Nanobody design against a DUF6883 domain from Methylobacterium brachiatum

A tryptophan on a helix is the most distinctive residue of this site on the DUF6883 domain-containing protein from Methylobacterium brachiatum. It is followed by a histidine and flanked by acidic residues, and a strand leading into a proline-arginine loop lies nearby. All structures and binding outcomes here come from computation, and none is measured.

Target sequence: MPYGLWPAGFEVDRRKICLYLLNSNHPRGAAKAKFFIGVGFHPDEVWHLQDALCGHAVMANYRGITVAPFGLRYLFEGPFATPRGGMRKLRSVWQRDTENAGAAKFVTAIPL

Starting nanobody: EVQLVESGGGLVQAGGSLRLSCVASGITLEGRSLAWYRQPPGNERDWVATIYGTRARYADSVKGRFTVSRDNAKNTLYLQMNSLEPEDTATYYCWDFRSNIWGQGTLVTVSS

Structure prediction before any mutation:
Amino acid sequence: MPYGLWPAGFEVDRRKICLYLLNSNHPRGAAKAKFFIGVGFHPDEVWHLQDALCGHAVMANYRGITVAPFGLRYLFEGPFATPRGGMRKLRSVWQRDTENAGAAKFVTAIPL
Amino acid sequence: EVQLVESGGGLVQAGGSLRLSCVASGITLEGRSLAWYRQPPGNERDWVATIYGTRARYADSVKGRFTVSRDNAKNTLYLQMNSLEPEDTATYYCWDFRSNIWGQGTLVTVSS
């Protein structure tokens, strides 16, 4: 990791959880919702998935950084904790916007 | 600095009870997803229990004997262990989903 490129933190907008990742009716996210609900995340407990996604964005899972039009995109792959203690392989993508230096915001997750 | 400190371990006879504590500093435990894990001598860490929102989940091996709870005023996670068996002998760790931080552990030894 180049010095100074690691974000101050990782944040997940709750709308990404309730409108996308745990939304069985989302046009592009229904398979993701099936996965996350299936491993035990409950749509009424949005903060649990937020916590688990933030815990996935650690140096041990870091795989790379790319330059995007408005900032940097961080790629993570590795074990993802589920409500019943099991670990599932996940890819997560986060973006730190240039104008909002500090925390990287969750973009998406892909079960692997 | 985020710190989790477990305590309450010790030597106990089979059939006995013990309550473990995990005191947190640098984070507020209220609303967070938290877990207890244990590592038997010479083995990998096994999941014991998870608490999140109003829910708790338990490994099959401890259901009905162990209870996870938290005291938000004391910023402390608890594990009440009843009807202890020699197979419960392990170092017990608390774990925070969001920070992916482990405590140092507290040793529980159950003698027959």

Numbering is sequential along each chain and follows no antibody scheme. The nanobody, or binder, meets the target through its three CDR loops and its framework Trp47, not to be confused with the target's own Trp47. Each round edits the parent, meaning the best design so far, and is compared with it.

Round 1. Tyr52His replaces a CDR2 ring that rests against target Glu45, His48 and Pro83. The edit is predicted to impair binding. The histidine touches target Trp47 and His48 instead. Some contacts form elsewhere, but binder Thr50 and Arg55 lose their hydrogen bonds to the target's Pro83 backbone and His42, which may explain the cost.

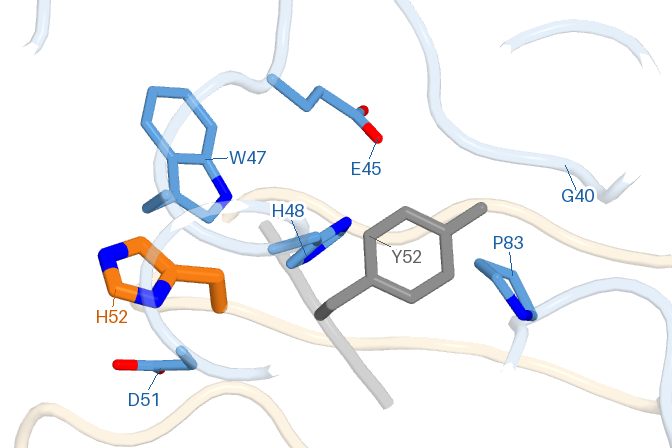
Tyr52His near target Glu45, Trp47, His48 and Pro83, with the old side chain in gray, the new one in orange and target residues in blue. These views use one predicted model apiece and draw its polar contacts as dashes; a bond that most other predictions lack is treated as absent in the text.

Round 2. Gly53Arg adds a long, positive side chain where CDR2 only grazes target Glu45 and Trp47. The modelled interface deteriorates, and no reliable pose emerges. Despite the acid nearby, the loop may lack room for arginine or depend on glycine's flexibility.

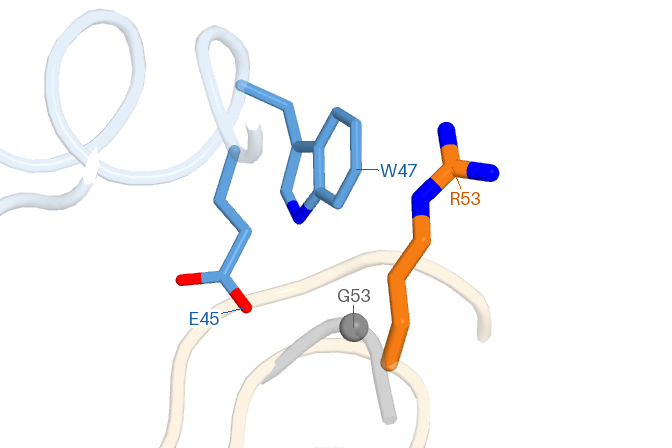
Gly53Arg beside target Glu45 and Trp47.

Round 3. Thr50Val swaps a hydroxyl for a methyl at a CDR2 residue that hydrogen bonds to the backbone of target Pro83. Predicted binding is greatly impaired, and the nanobody cannot be placed with confidence. Valine is nearly the same shape as threonine, so the missing hydrogen bond is the likely cause.

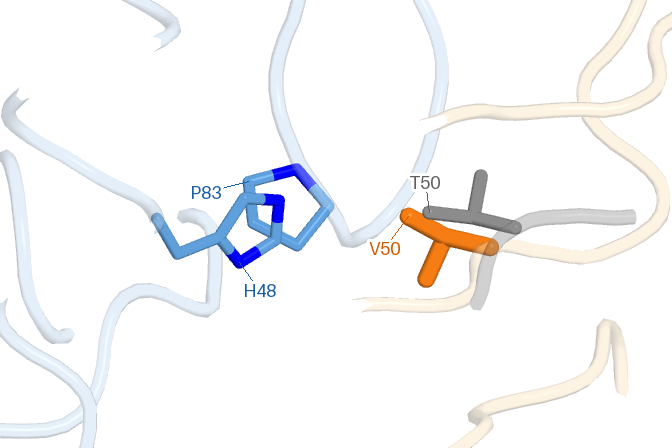
Thr50Val with target His48 and Pro83.

Round 4. Arg98Asn shortens and neutralises a CDR3 residue that lies against target Asp51 and Cys54 and forms a salt bridge with the aspartate. The modelled interface deteriorates sharply, leaving no dependable pose. Asparagine probably lacks both the reach and the charge to partner that acid.

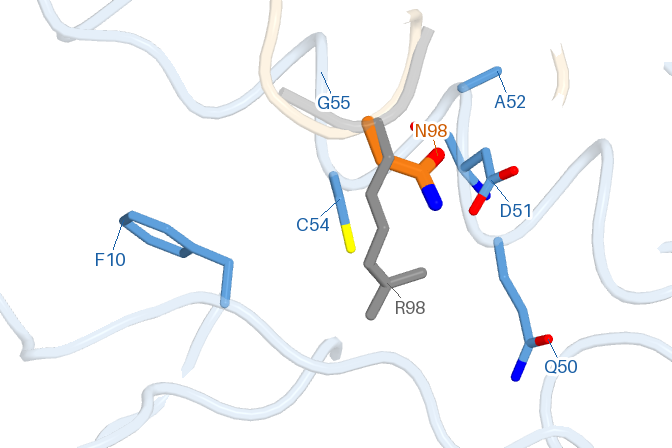
Arg98Asn, laid onto the parent's pose, near target Gln50, Asp51, Cys54 and Gly55.

Round 5. Ser33Arg enlarges a CDR1 residue that touches and hydrogen bonds to target His48, while its backbone bonds to target Asp51. This is predicted to impair binding severely, and the docking becomes uncertain. Serine sits close against the helix, where arginine is unlikely to fit.

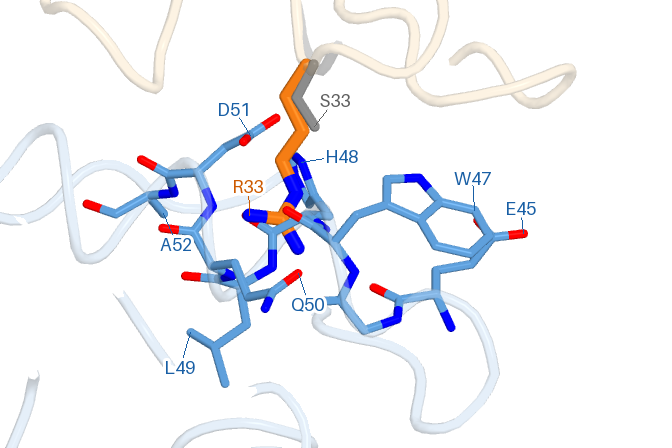
Ser33Arg, laid onto the parent's pose, against target Trp47, His48 and Asp51.

Round 6. Tyr52Lys comes with Phe97Trp. The CDR2 tyrosine contacts target Glu45, His48 and Pro83, and the CDR3 phenylalanine nestles among target His48, Asp51, Ala52, Ala81 and Thr82. Together the edits make the modelled interface deteriorate badly, with no trustworthy pose. Tryptophan may overfill the space between helix and strand, but its effect cannot be separated from the lysine's.

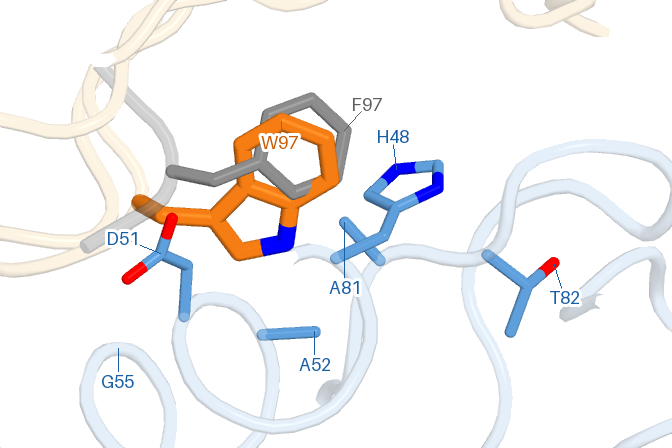
Phe97Trp among target His48, Asp51, Ala52, Ala81 and Thr82.

Round 7. Ser33Ala removes the hydroxyl from the CDR1 serine that bonds to target His48. A large impairment of binding is predicted, and no convincing complex forms. Alanine should fit wherever serine does, which suggests that this position needs polar character as well as small size.

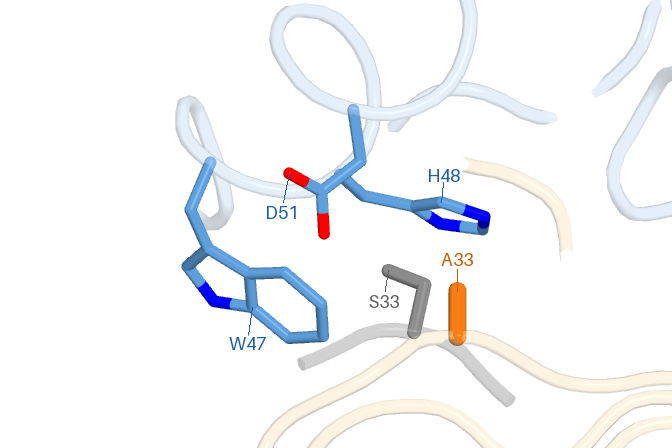
Ser33Ala with target Trp47, His48 and Asp51.

Round 8. Thr50His puts a polar ring in place of the threonine bonded to the target's Pro83 backbone. The modelled interface deteriorates. Histidine keeps that bond and also leans on the proline, but binder Arg55 loses its hold on target His42. The retained bond may be why it fares better than valine, while its bulk may displace the rest of CDR2.

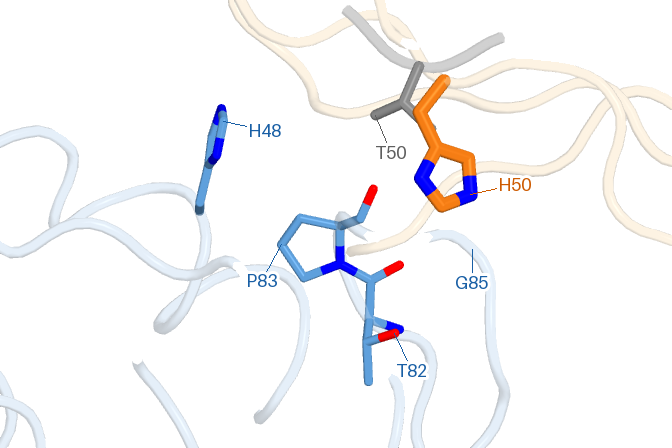
Thr50His near target His48, Thr82, Pro83 and Gly85.

Round 9. Ser33Asp brings a negative charge to the CDR1 position that contacts target His48 and Asp51. It is predicted to impair binding heavily, and the pose is left unresolved. Aspartate is small and polar, but it would probably be repelled by the target's Asp51.

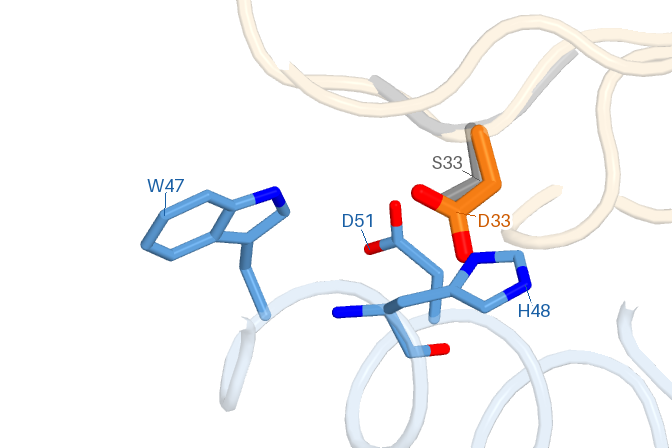
Ser33Asp, laid onto the parent's pose, near target Trp47, His48 and Asp51.

Round 10. Gly31Leu adds a hydrophobic side chain where CDR1 only brushes target Trp47 and Asp51. The edit is predicted to improve binding, and this design becomes the parent. The backbone of binder Leu31 hydrogen bonds to target Trp47, while binder Ser33 settles against target Asp51 and gives up its bond to His48. The gain plausibly comes from seating CDR1 better beside the tryptophan.

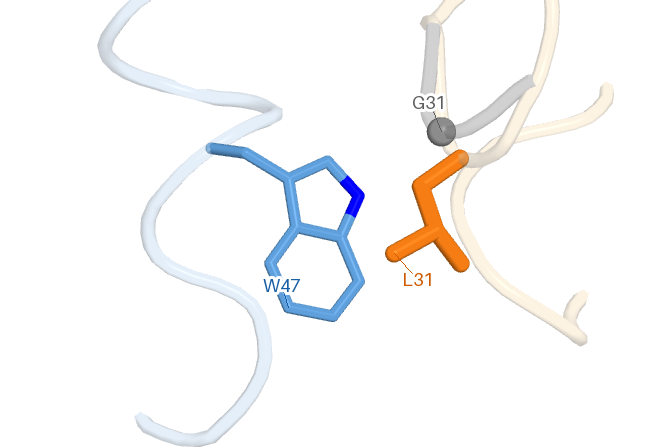
Gly31Leu beside target Trp47.

Round 11. Arg98Tyr replaces the CDR3 arginine that pairs with target Asp51, touches Cys54 and makes a backbone-to-backbone hydrogen bond with Gly55. The modelled interface deteriorates markedly and has no settled pose. A large neutral residue does no better than a small one, which points to the salt bridge as the important feature.

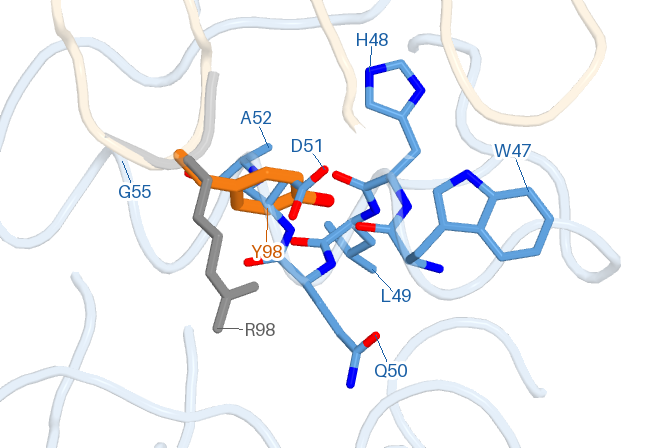
Arg98Tyr, laid onto the parent's pose, near target Trp47, Gln50, Asp51 and Gly55.

Round 12. Thr50Tyr moves the hydroxyl to the end of a long aromatic side chain, at the position that bonds to the target's Pro83 backbone. Binding is predicted to be strongly impaired, with no credible placement of the nanobody. The hydroxyl probably reaches too far to recreate threonine's bond.

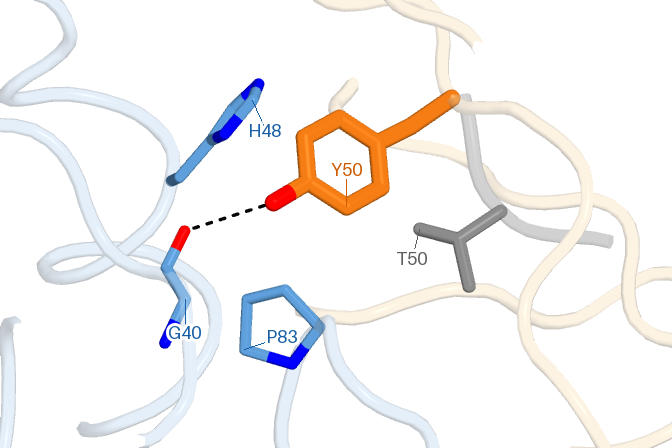
Thr50Tyr with target Gly40, His48 and Pro83.

Round 13. Arg55His and Arg57Gly remove two positive charges from CDR2. Binder Arg55 hydrogen bonds to target His42 and forms a salt bridge with Glu45, while binder Arg57 touches target Pro83 and sits near the like charge of Arg84. The modelled interface deteriorates greatly, and no firm pose remains. Losing the salt bridge may outweigh any relief from repulsion, though neither edit is tested alone.

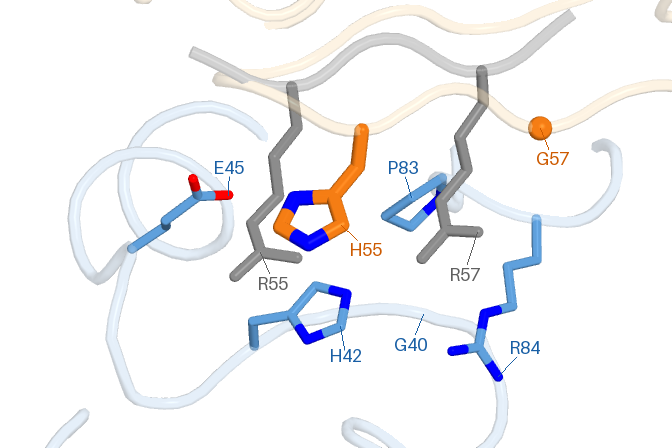
Arg55His and Arg57Gly near target Gly40, His42, Glu45, Pro83 and Arg84.

Round 14. Thr50Tyr returns together with Phe97Tyr, altering the residue bonded to the target's Pro83 backbone and the ring lodged between its helix and strand. The pair is predicted to impair binding. Binder Tyr50 hydrogen bonds to target Glu45 and His48 instead of Pro83, Tyr97 loses contact with target Thr82, and Arg98 loses its backbone bond to target Gly55. These losses probably outweigh the new bonds. The setback is smaller than with Thr50Tyr alone, so Phe97Tyr seems to help in that background, for reasons the contacts leave unclear.

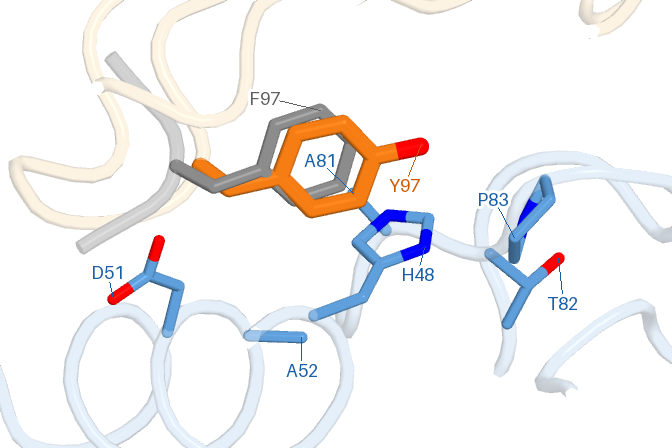
Phe97Tyr among target His48, Asp51, Ala52, Ala81, Thr82 and Pro83.

Round 15. Tyr52Gly strips away the CDR2 side chain that lies against target Glu45, His48 and Pro83. The modelled interface improves greatly, and the edit is carried forward. The glycine itself makes little contact, but binder Arg55 gains a salt bridge with target Asp44 and a backbone hydrogen bond to Glu45. Removing the ring probably lets CDR2 settle closer to these acids, which histidine in round 1 would be too bulky to allow.

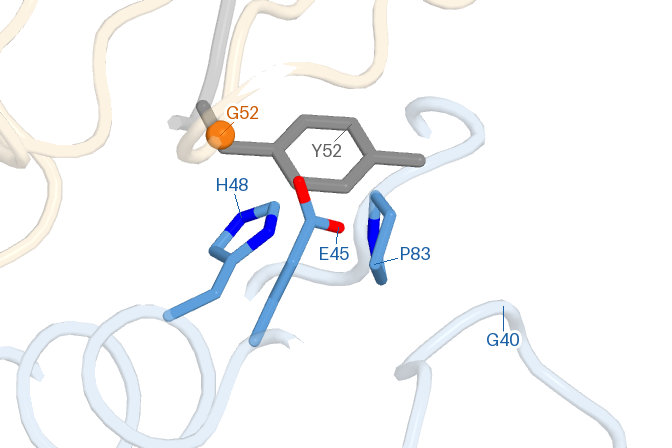
Tyr52Gly with target Gly40, Glu45, His48 and Pro83.

Round 16. Asn100Tyr enlarges a CDR3 residue that hydrogen bonds to the backbone of target Gly55 and touches Val58. A steep impairment of binding is predicted. The tyrosine bonds to the backbones of target Ala52 and Ala81 and contacts Gly55, His56 and Ala81. Meanwhile binder Phe97 leaves target Asp51 and Ala52 for Pro83, so the new ring appears to make its contacts by dislodging a more valuable neighbour.

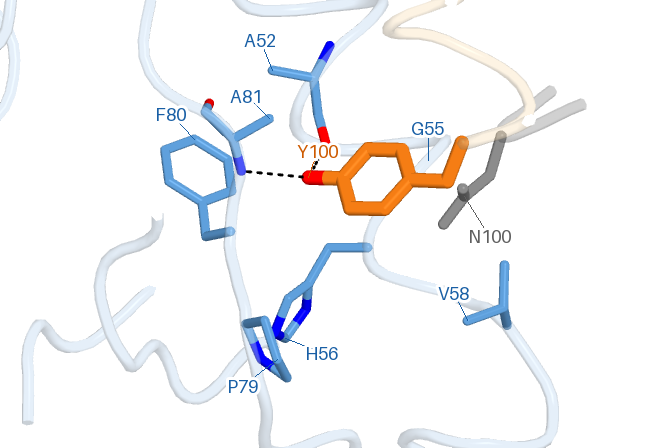
Asn100Tyr near target Ala52, Gly55, His56, Val58 and Ala81.

Round 17. Leu31Tyr and Arg57Phe introduce two aromatic rings. The CDR1 leucine lies against target Trp47 and bonds to it through its backbone. In this parent the CDR2 arginine bonds to the target's Gly40 backbone, pairs with Glu45 and touches Pro83. The edits are predicted to improve binding, and both pass into the parent. Binder Tyr31 rests on target Trp47, and Phe57 on target Gly40, Pro83 and Arg84. Binder Gly52 gains a backbone bond to target Trp47, while Gly53 and Thr54 bond to target Glu45. Ring packing and the removal of a positive charge near Arg84 may both help, but neither edit can be credited alone.

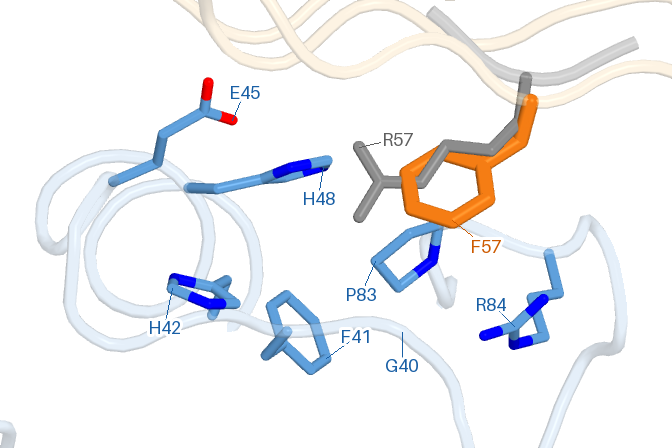
Arg57Phe near target Gly40, His42, Glu45, Pro83 and Arg84.

Round 18. Arg32Tyr changes a CDR1 residue that makes only glancing contact with target Trp47 and Asp51. The modelled interface deteriorates sharply. The tyrosine merely skims the tryptophan, while in CDR2 Gly52 and Gly53 lose their backbone bonds to the target and Arg55 its salt bridge with target Asp44. The arginine may support the loops indirectly, since its own contacts do not explain so large an effect.

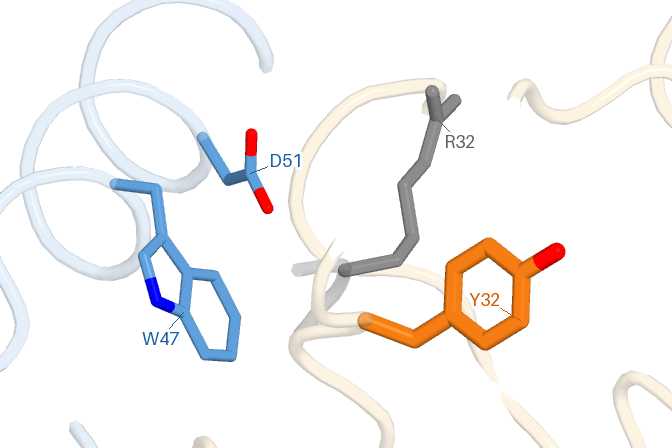
Arg32Tyr beside target Trp47 and Asp51.

Round 19. Phe57Met and Phe97His replace two phenyl rings, one against target Gly40, Pro83 and Arg84, the other among target His48, Asp51, Ala52, Ala81 and Thr82. Binding is predicted to be severely impaired, and no reliable pose is found. Flexible methionine and polar histidine may each pack less well, but their shares of the loss are unknown.

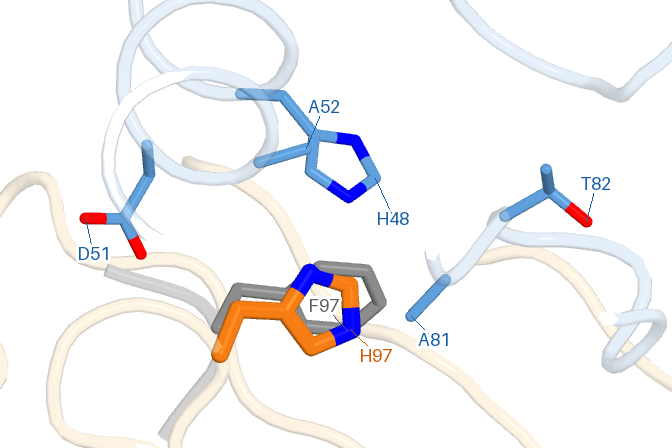
Phe97His among target His48, Asp51, Ala52, Ala81 and Thr82.

The best design overall is that of round 17, which differs from the start by Gly31Tyr, Tyr52Gly and Arg57Phe. Its interface is modelled with confidence, and its predicted binding is far better than that of the starting nanobody.

Final nanobody: EVQLVESGGGLVQAGGSLRLSCVASGITLEYRSLAWYRQPPGNERDWVATIGGTRAFYADSVKGRFTVSRDNAKNTLYLQMNSLEPEDTATYYCWDFRSNIWGQGTLVTVSS

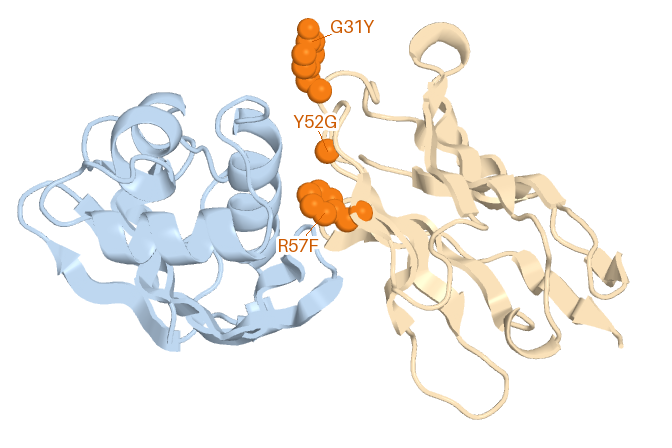
The final complex, with the target in pale blue, the binder in pale orange and side chains that differ from the start as orange spheres.

Along the target's helix, the predictions favor a hydrophobic or aromatic residue at binder position 31 beside target Trp47, serine at 33 against target His48 and Asp51, and arginine at 98 to pair with that aspartate. Binder Phe97 fills the space between helix and strand, though it is only ever edited alongside other residues. Binder Asn100 holds the target's Gly55 backbone, and binder Arg32 is worth keeping despite its scant contact.

In CDR2, the predictions favor glycine at 52 and 53, which appears to let the backbone approach target Glu45 and Trp47, with binder Arg55 reaching target His42 and Asp44. Position 50 does best as threonine, a compact hydrogen-bond donor to the target's Pro83 backbone. Phenylalanine at 57, introduced together with Tyr31, covers target Pro83 and Arg84, next to the contacts of the binder's framework Trp47.

The changes to avoid, by these predictions, are added bulk at binder positions 33, 50, 53 and 100, loss of the hydroxyl at 33 or 50, a negative charge beside target Asp51, and loss of the positive charge at 98. Extra contacts at an edited residue seem to count for little when they pull its neighbours off the target.